The binder covers a patch of beta strands and neighbouring loops on a putative DNA-binding protein from Desulfovibrio sp. DV. Leucines and valines give this surface a greasy core, with acidic side chains around it. All structures and outcomes here are computer predictions, and none has been measured.

Target: MPSPMETVTIPDRLHFPGLLVVRMEDASMEPVIRRHAFVGIDRRRTTLASGELYALDIVPEGLVLIRVMVDTENRRYVLQSENGQPPRHYPFAAPGLTSLGRVVWVIQEL

Starting nanobody: QVQLQESGGGLVQAGGSLRLSCAASGQTFSIYSMGWFRQAPGKEREFVALIYLGSGDTYYADSVQGRFTISRDNAETTVYLQMNSLKPEDTAVYYCAARVLGRAGGGGSGRYWGQGTQVTVSS

This is the structural model for those sequences.
């Protein structure tokens, strides 16, 4: 039986139809999103806008939270972690990347 | 919580076949993908195959494309890995993995893992 281990109370204004709440399980976005943060994803806003944070499902890696830059000239996404890793380049035409929505809030311990 | 139990591993001669199973239990309604990874001695765990439970879309590592097939049982949250034309280099511990909505993280983070099942391919 799964436990309700990820229960968090949020202000009403942070709840909306289409909200997906996830736990951040790695350190790739620290210090912007810390490991174990609760992160609000707006599933209604899947179109990738340059400079914003998104939840992306990337085969075979899985669900990642990452900053997206849209490089129209080179027809690619540039995906930037916050932990000092080099950016990742993902051509627009490549399969295996799906936008699940925009990160709209983070609740975390300092 | 999700628990994963693998079965079907064993010893087989090169050119032979095995079918692995992975049964998920617990909060299975939240699982959106399941797959298989493997780890040979002295090597890092590597991707083998993945299936998305909603769409049925499948993905394979290049090294197994055309030889392995991942599939699922619609009535239960169980996935299978049919491994044909096995080679000695397929020898590894095979791990079932599941991703659920609500957990983010790349690599091994954010997945539930089974205990692993040994596959040994003799020459």
């Amino acid at each position: 039986m799964p436990s309700p281990m990820e229960t968090v109370t949020i202000p009403d204004r942070l709840h909306f139809p289409g909200l997906l709440v996830v736990r951040m399980e790695d350190a790739s976005m620290e210090p912007v999103i810390r490991r174990h943060a609760f992160v609000g994803i707006d599933r209604r806003r899947t179109t990738l806008a340059s400079g914003e944070l998104y939840a992306l499902d990337i085969v075979p890696e899985g669900l990642v939270l990452i900053r997206v830059m849209v490089d129209t000239e080179n027809r690619r996404y540039v995906l930037q972690s916050e932990n000092g890793q080099p950016p990742r380049h993902y051509p627009f035409a490549a399969p295996g990347l799906t936008s699940l929505g925009r990160v709209v809030w983070v609740i975390q311990e300092l | 919580q999700v628990q994963l139990q693998e079965s079907g591993g064993g010893l087989v001669q090169a050119g032979g076949s095995l079918r692995l199973s992975c049964a998920a239990s617990g909060q299975t309604f939240s699982i959106y993908s399941m797959g298989w990874f493997r780890q040979a001695p002295g090597k890092e765990r590597e991707f083998v195959a993945l299936i998305y439970l909603g769409s049925g879309d499948t993905y394979y590592a290049d090294s197994v494309q055309g030889r392995f097939t991942i599939s699922r049982d619609n009535a239960e949250t169980t996935v299978y890995l049919q491994m044909n034309s096995l080679k000695p280099e397929d020898t590894a511990v095979y791990y079932c993995a599941a991703r659920v909505l609500g957990r983010a993280g790349g690599g091994g983070s954010g997945r539930y893992w089974g205990q692993g099942t040994q596959v040994t391919v003799s020459s």

Numbering runs sequentially along each chain. Swapped residues are the binder's, and the partners they contact are the target's. Each mutant is made from, and compared with, the best design so far, called the reference.

What does Gly108Tyr + Arg111Leu + Tyr112Leu do? In this part of CDR3, only Arg111 has steady contacts, hydrogen bonding to the backbone of target Pro60 and Glu61. The mutant is predicted to bind much more tightly and becomes the reference. Tyr108 lies against Pro60 and Glu61, Leu111 only grazes Glu61, and Leu112 stays clear. The binder's Arg99 and Gly107 gain hydrogen bonds to the same target loop. An aromatic ring covering proline plausibly helps, though no swap is tested alone.

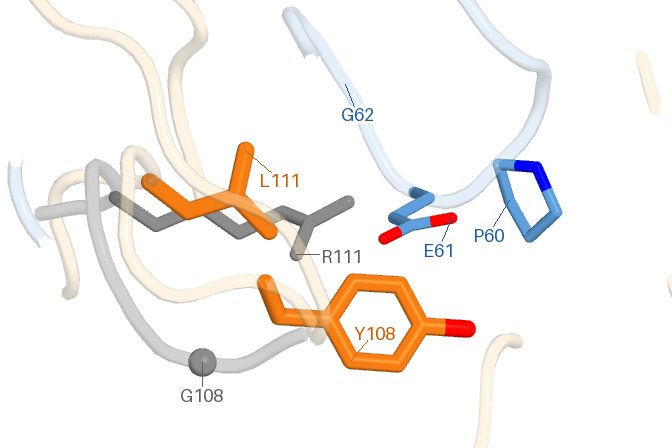
Arg111Leu and Gly108Tyr near target Pro60, Glu61 and Gly62, with old side chains gray, new ones orange and target residues blue. Each close-up shows one of several predicted models, with close polar atoms joined by dashes; some don't hold up in repeat predictions, and the text doesn't count them.

How does Gly102Leu + Gly106Ser fare? Both CDR3 glycines bond through their backbones, Gly102 to target Arg23 and Gly106 to Asp26. The pair is expected to reduce affinity sharply. The model cannot place this binder reliably, so its contacts are unknown. Leucine may crowd the close backbone pairing at 102.

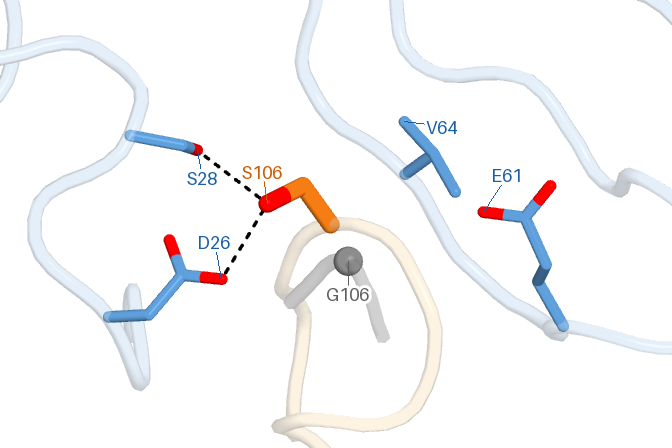
Gly106Ser near target Asp26, Ser28, Glu61 and Val64.

What about Arg99Ala + Gly106Pro + Ser109Gly? In CDR3, Arg99 bonds to the backbone of target Pro60 and touches Gly62, Gly106 bonds to Asp26, and Ser109 rests on Glu25. This mutant scores below the reference. Ala99 and Gly109 hardly reach the target, while Pro106 touches Asp26 and Val64 without the hydrogen bond. Proline has no backbone NH to donate, which may explain part of the loss.

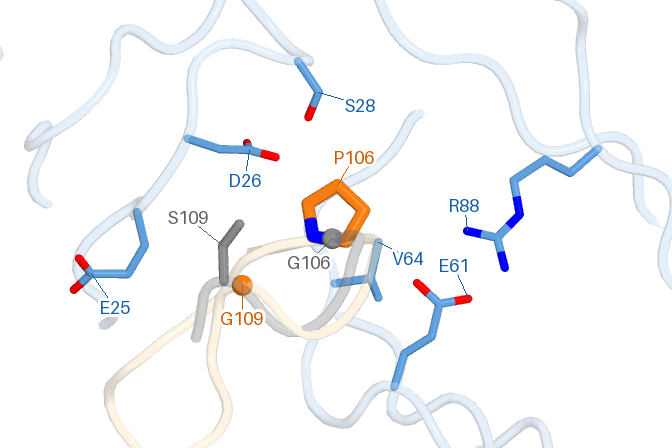
Gly106Pro and Ser109Gly near target Glu25, Asp26, Ser28 and Val64.

And Arg99Ala + Ser109Arg? Again Arg99 starts against target Pro60 and Gly62, and Ser109 against Glu25. The result is a better predicted binder, and both swaps are kept. Ala99 only brushes Gly62, but Arg109 reaches Glu25 and Asp26. Its positive charge probably suits this acidic pair, despite the target's Arg35 nearby. The previous loss now looks more attributable to Pro106 or Gly109.

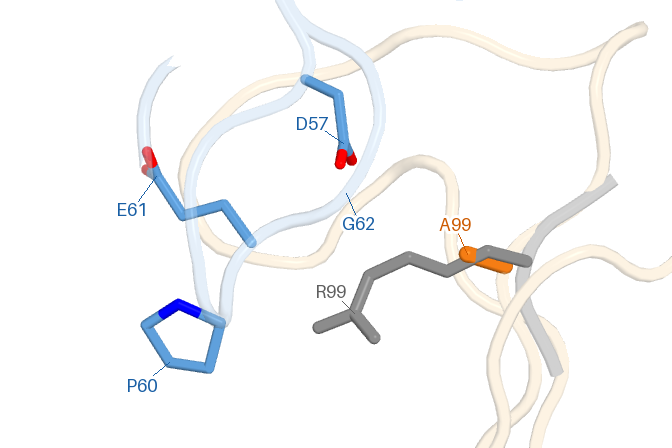
Arg99Ala near target Asp57, Pro60, Glu61 and Gly62.

What does Gly102Leu + Gly106Ser do on this new reference? The glycines still make backbone bonds to target Arg23 and Asp26. The mutant scores far below the reference, again without a dependable binding position. The changes at 99 and 109 evidently do not make this pair tolerable.

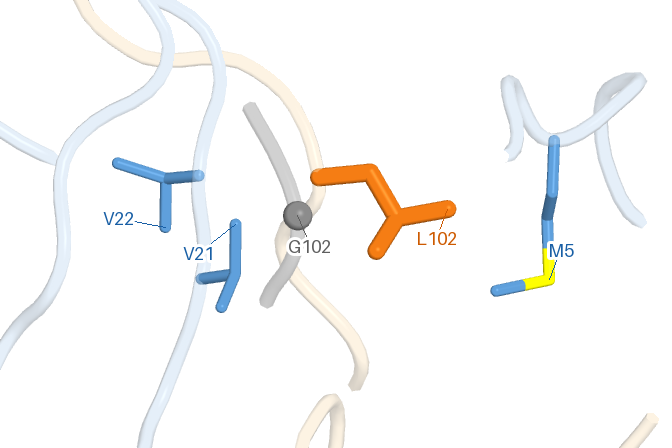
Gly102Leu near target Met5, Val21 and Val22.

What follows from Tyr52Ser + Arg103Ala + Gly106Ala? CDR2's Tyr52 hydrogen bonds to target Asp57 and touches Val59. In CDR3, Arg103 forms a salt bridge with Glu25, and Gly106 bonds to Asp26. Predicted binding is much weaker, and the arrangement of the complex is uncertain. Shortening two side chains that engage acidic residues is a plausible cause.

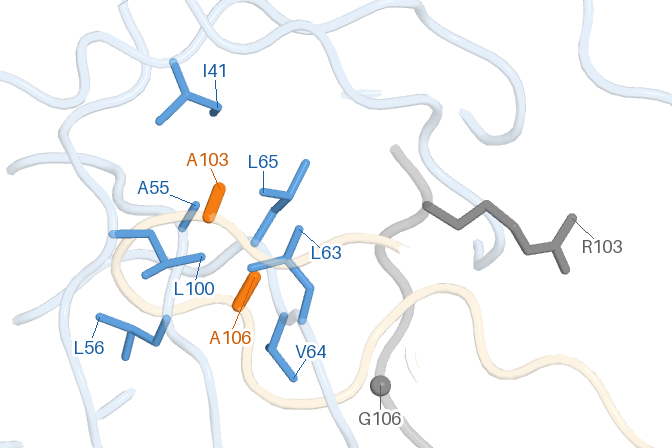
Arg103Ala and Gly106Ala, with the mutant laid onto the reference's pose, near target Leu63, Val64 and Leu65.

How does Ser30Gly + Gly106Ser + Leu111Tyr compare? Ser30 in CDR1 has no lasting contact, Gly106 bonds to target Asp26, and Leu111 touches Glu61. These swaps are expected to enhance affinity and are carried forward. Gly30 remains free. Ser106 keeps the backbone bond and adds a hydrogen bond to Ser28, while Tyr111 covers Pro60, Glu61 and Gly62 and bonds to the Pro60 backbone. Either new hydroxyl could contribute. Since serine fits at 106, Gly102Leu is the likelier cause of the earlier paired losses.

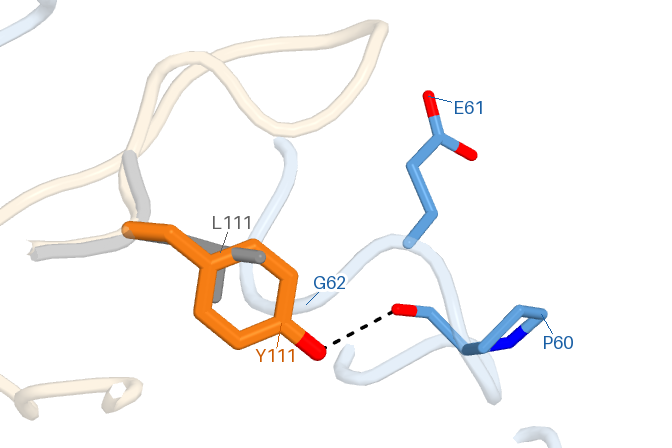
Leu111Tyr near target Pro60, Glu61 and Gly62.

What happens with Gly102Gln + Gly107Ala + Arg109Leu? The two CDR3 glycines make backbone bonds to target Arg23 and Glu61 respectively, and Arg109 now forms a salt bridge with Asp26. The mutant is a far poorer predicted binder, with no trustworthy placement. Crowding at either glycine, or the missing charge, could be responsible.

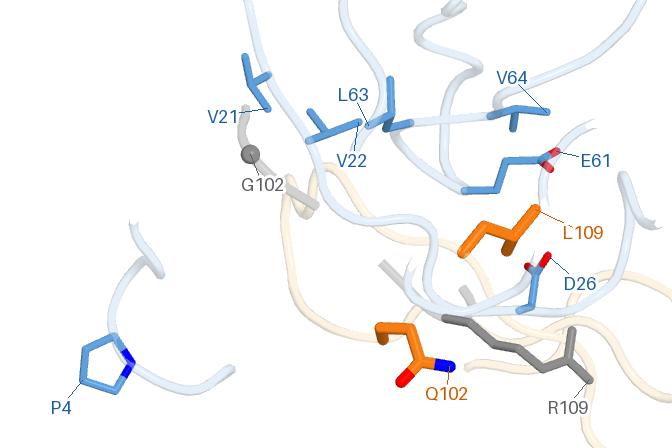
Arg109Leu and Gly102Gln near target Val21, Val22, Asp26 and Glu61.

Where does Tyr32Trp + Ser106Ala + Tyr108Arg land? In this reference, CDR1's Tyr32 hydrogen bonds to target Asp57, Ser106 bonds to Asp26 and Ser28, and Tyr108 covers Pro60 and Glu61. It scores far below the reference. Trp32 keeps the Asp57 bond and reaches target Leu100, but Ala106 loses Ser28 and Arg108 loses Pro60. Those losses probably outweigh the added contact.

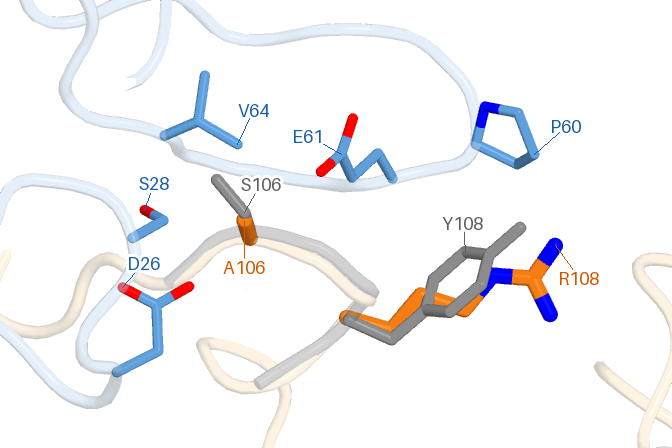
Ser106Ala and Tyr108Arg near target Asp26, Ser28, Pro60 and Glu61.

What is the effect of Phe29Ser + Val100Asp + Ser106Pro? Phe29 in CDR1 has no steady partner, CDR3's Val100 grazes target Leu63, and Ser106 bonds to Asp26 and Ser28. A large drop in affinity is predicted. The contacts at 29 and 100 are unchanged, but Pro106 rests on Asp26 with neither hydrogen bond. That is the clearest suspect, although aspartate beside a leucine may also be costly.

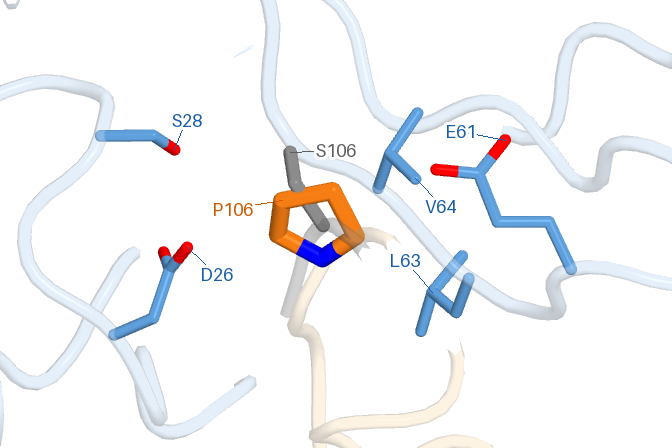
Ser106Pro near target Asp26, Ser28 and Val64.

How about Arg103Thr + Tyr111Phe? Arg103 pairs with target Glu25, and Tyr111 bonds to the Pro60 backbone while covering that loop. The mutant is predicted to bind much more weakly. Thr103 touches Met5 instead, and Phe111 keeps Glu61 and Gly62 but loses Pro60. The binder's Ser106 also gives up Ser28. The lost polar contacts likely matter, though their shares cannot be separated.

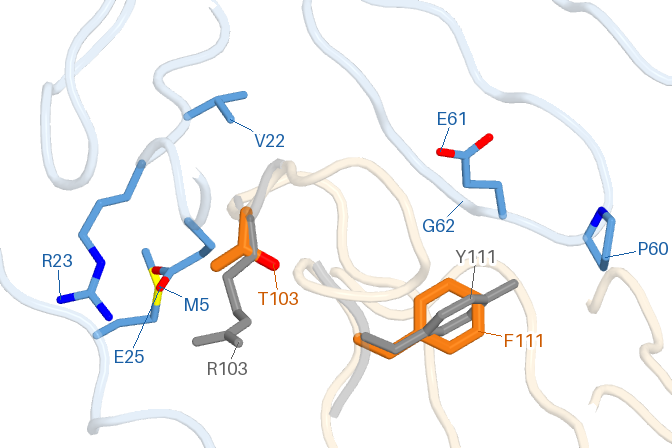
Arg103Thr and Tyr111Phe near target Met5, Glu25, Pro60 and Glu61.

What comes of Gly105Leu + Tyr111Trp? Gly105 in CDR3 pairs backbone to backbone with target Leu63, and Tyr111 lies across Pro60, Glu61 and Gly62. The swaps are expected to reduce affinity greatly, and no reliable complex emerges. Leucine may obstruct the pairing, and tryptophan lacks tyrosine's hydroxyl.

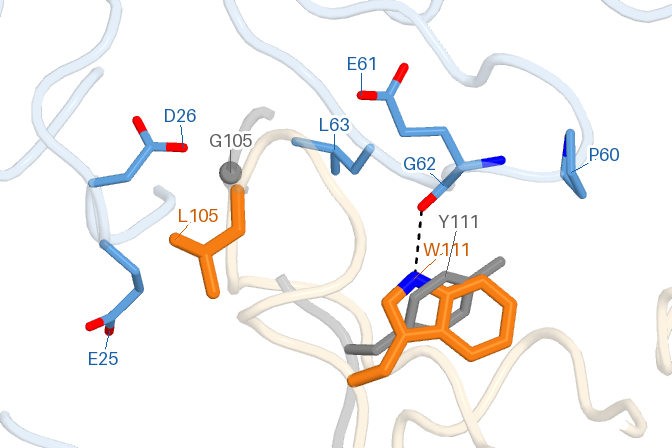
Tyr111Trp and Gly105Leu near target Pro60, Glu61, Gly62 and Leu63.

What does Tyr32Lys + Tyr108Arg change? Tyr32 bonds to target Asp57, and Tyr108 sits against Pro60 and Glu61. This is a poorer predicted binder. Lys32 forms a salt bridge with Asp57 and touches target Leu100, while Arg108 again contacts only Glu61. The new charge pair apparently cannot make up for the two lost rings.

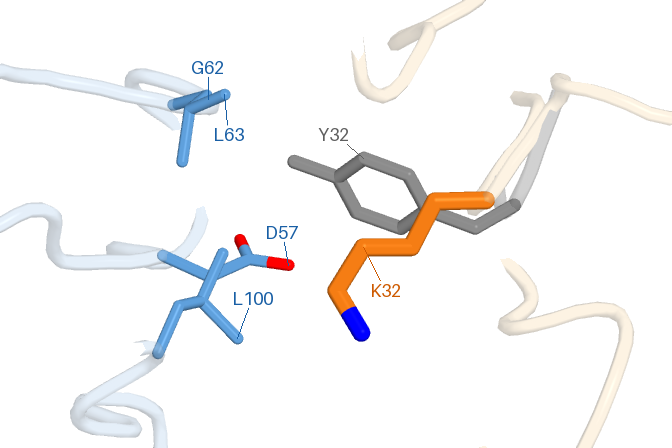
Tyr32Lys near target Asp57, Leu63 and Leu100.

How does Leu50Ile + Ala104Arg + Tyr111Thr perform? CDR2's Leu50 touches target Pro60, as does Tyr111. Ala104 in CDR3 makes backbone bonds to Arg23 and Glu25 and nestles against Leu63, Val64 and Leu65. The mutant scores far below the reference, and its position on the target is unresolved. A long, charged arginine probably fits badly in that greasy spot, and threonine offers less cover than tyrosine.

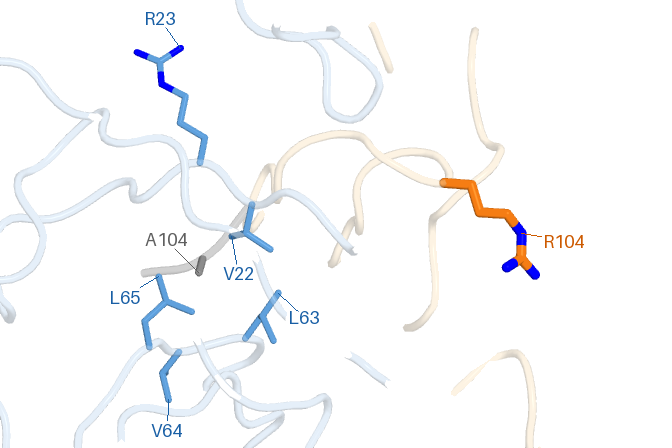
Ala104Arg, with the mutant laid onto the reference's pose, near target Arg23, Leu63, Val64 and Leu65.

What about Ser106Pro + Tyr111Ile? Ser106 bonds to target Asp26 and Ser28, and Tyr111 to the Pro60 backbone. Binding is predicted to be far weaker, with no dependable structure to inspect. Both swaps remove a hydroxyl, and proline also removes a backbone NH, which could account for it.

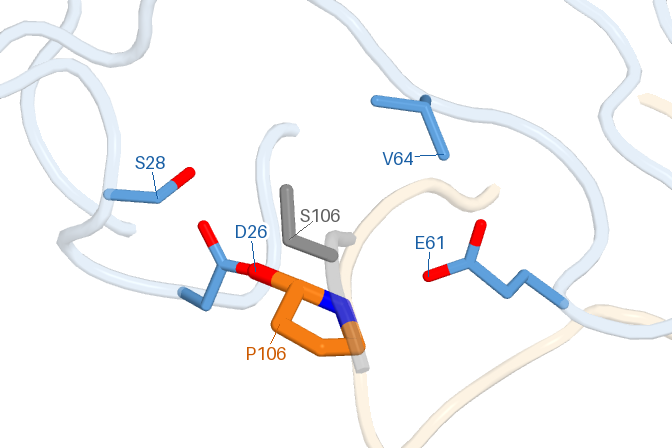
Ser106Pro near target Asp26, Ser28, Glu61 and Val64.

What results from Tyr32Trp + Gly105Tyr + Tyr108Leu? Tyr32 bonds to target Asp57, Gly105 pairs with the Leu63 backbone, and Tyr108 covers Pro60 and Glu61. This mutant is a much poorer predicted binder, and the model cannot settle where it sits. An earlier Trp32 mutant keeps its Asp57 bond, so bulk at 105 is a likelier cause, perhaps along with the lost ring at 108.

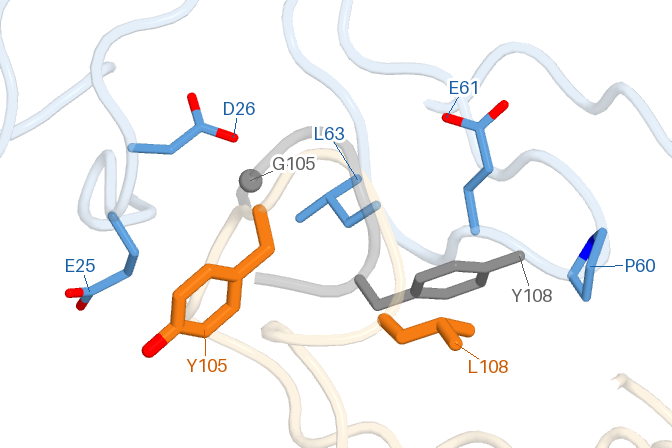
Gly105Tyr and Tyr108Leu near target Pro60, Glu61 and Leu63.

How does Gly102Ala + Arg103Pro + Arg109Ser turn out? Gly102 pairs with the backbone of target Arg23, and the arginines form salt bridges with Glu25 and Asp26 respectively. Expected affinity falls steeply, and the contacts cannot be read with confidence. Both charges are gone and proline may distort the paired backbone, so alanine at 102 cannot be judged alone.

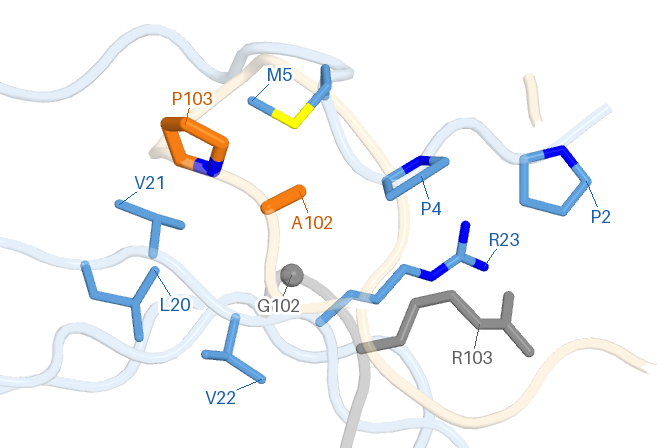
Arg103Pro and Gly102Ala, with the mutant laid onto the reference's pose, near target Leu20, Val21, Val22 and Arg23.

And Ser106Arg + Gly107Gln? Ser106 bonds to target Asp26 and Ser28, and the Gly107 backbone to Glu61. The mutant is predicted to bind much more weakly and cannot be placed securely. Two long side chains may be too much for this closely fitted stretch of CDR3.

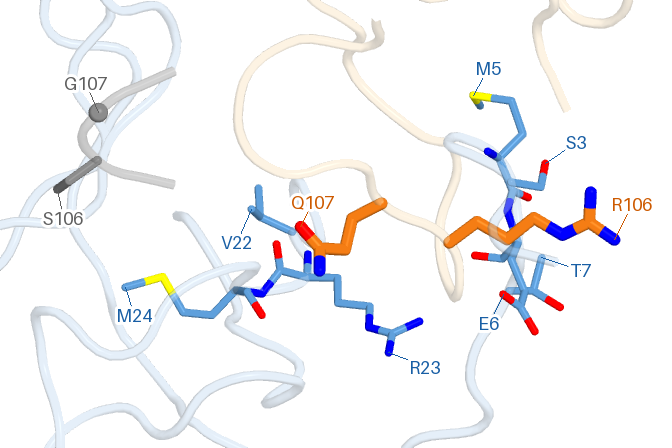
Ser106Arg and Gly107Gln, with the mutant laid onto the reference's pose, near target Met5, Val22, Arg23 and Met24.

The best design overall is the reference established by Ser30Gly + Gly106Ser + Leu111Tyr. Relative to the start it carries Ser30Gly + Arg99Ala + Gly106Ser + Gly108Tyr + Ser109Arg + Arg111Tyr + Tyr112Leu. It is predicted to bind much more tightly, with a confidently modelled interface.

Final nanobody: QVQLQESGGGLVQAGGSLRLSCAASGQTFGIYSMGWFRQAPGKEREFVALIYLGSGDTYYADSVQGRFTISRDNAETTVYLQMNSLKPEDTAVYYCAAAVLGRAGSGYRGYLWGQGTQVTVSS

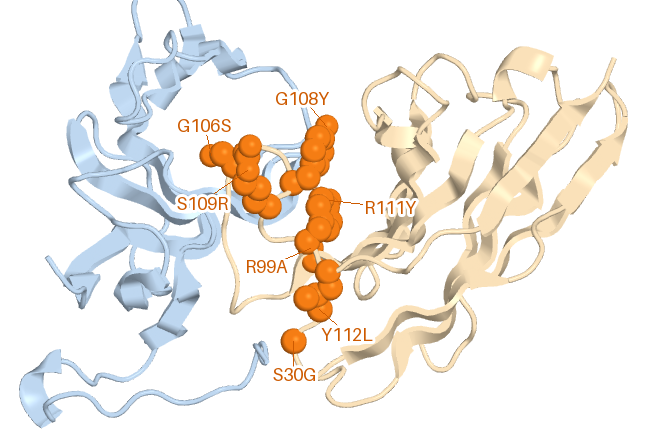
The final complex, with the target pale blue, the binder pale orange and side chains that differ from the start as orange spheres.

What does this target want from a binder? The predictions favor a CDR3 that bonds backbone to backbone with target Arg23, Glu25 and Leu63. That goes with glycine at binder positions 102 and 105, alanine at 104 against the greasy core, and glycine at 107 beside target Glu61. They also favor arginines at 103 and 109 for the target's Glu25 and Asp26, and serine at 106 for Asp26 and Ser28.

Around target Pro60, the preferred side chains are tyrosines at binder positions 108 and 111, supported by the binder's Phe47 and Leu50. The binder's Tyr32 and Tyr52 bond to target Asp57, its Tyr59 touches Val59, and its Leu101 meets Leu20.

The predictions argue against bulk at 102, 104, 105 and 107, proline at 106, and removing the salt bridges or the tyrosines around Pro60. Because every mutant combines swaps, each of these preferences remains an inference.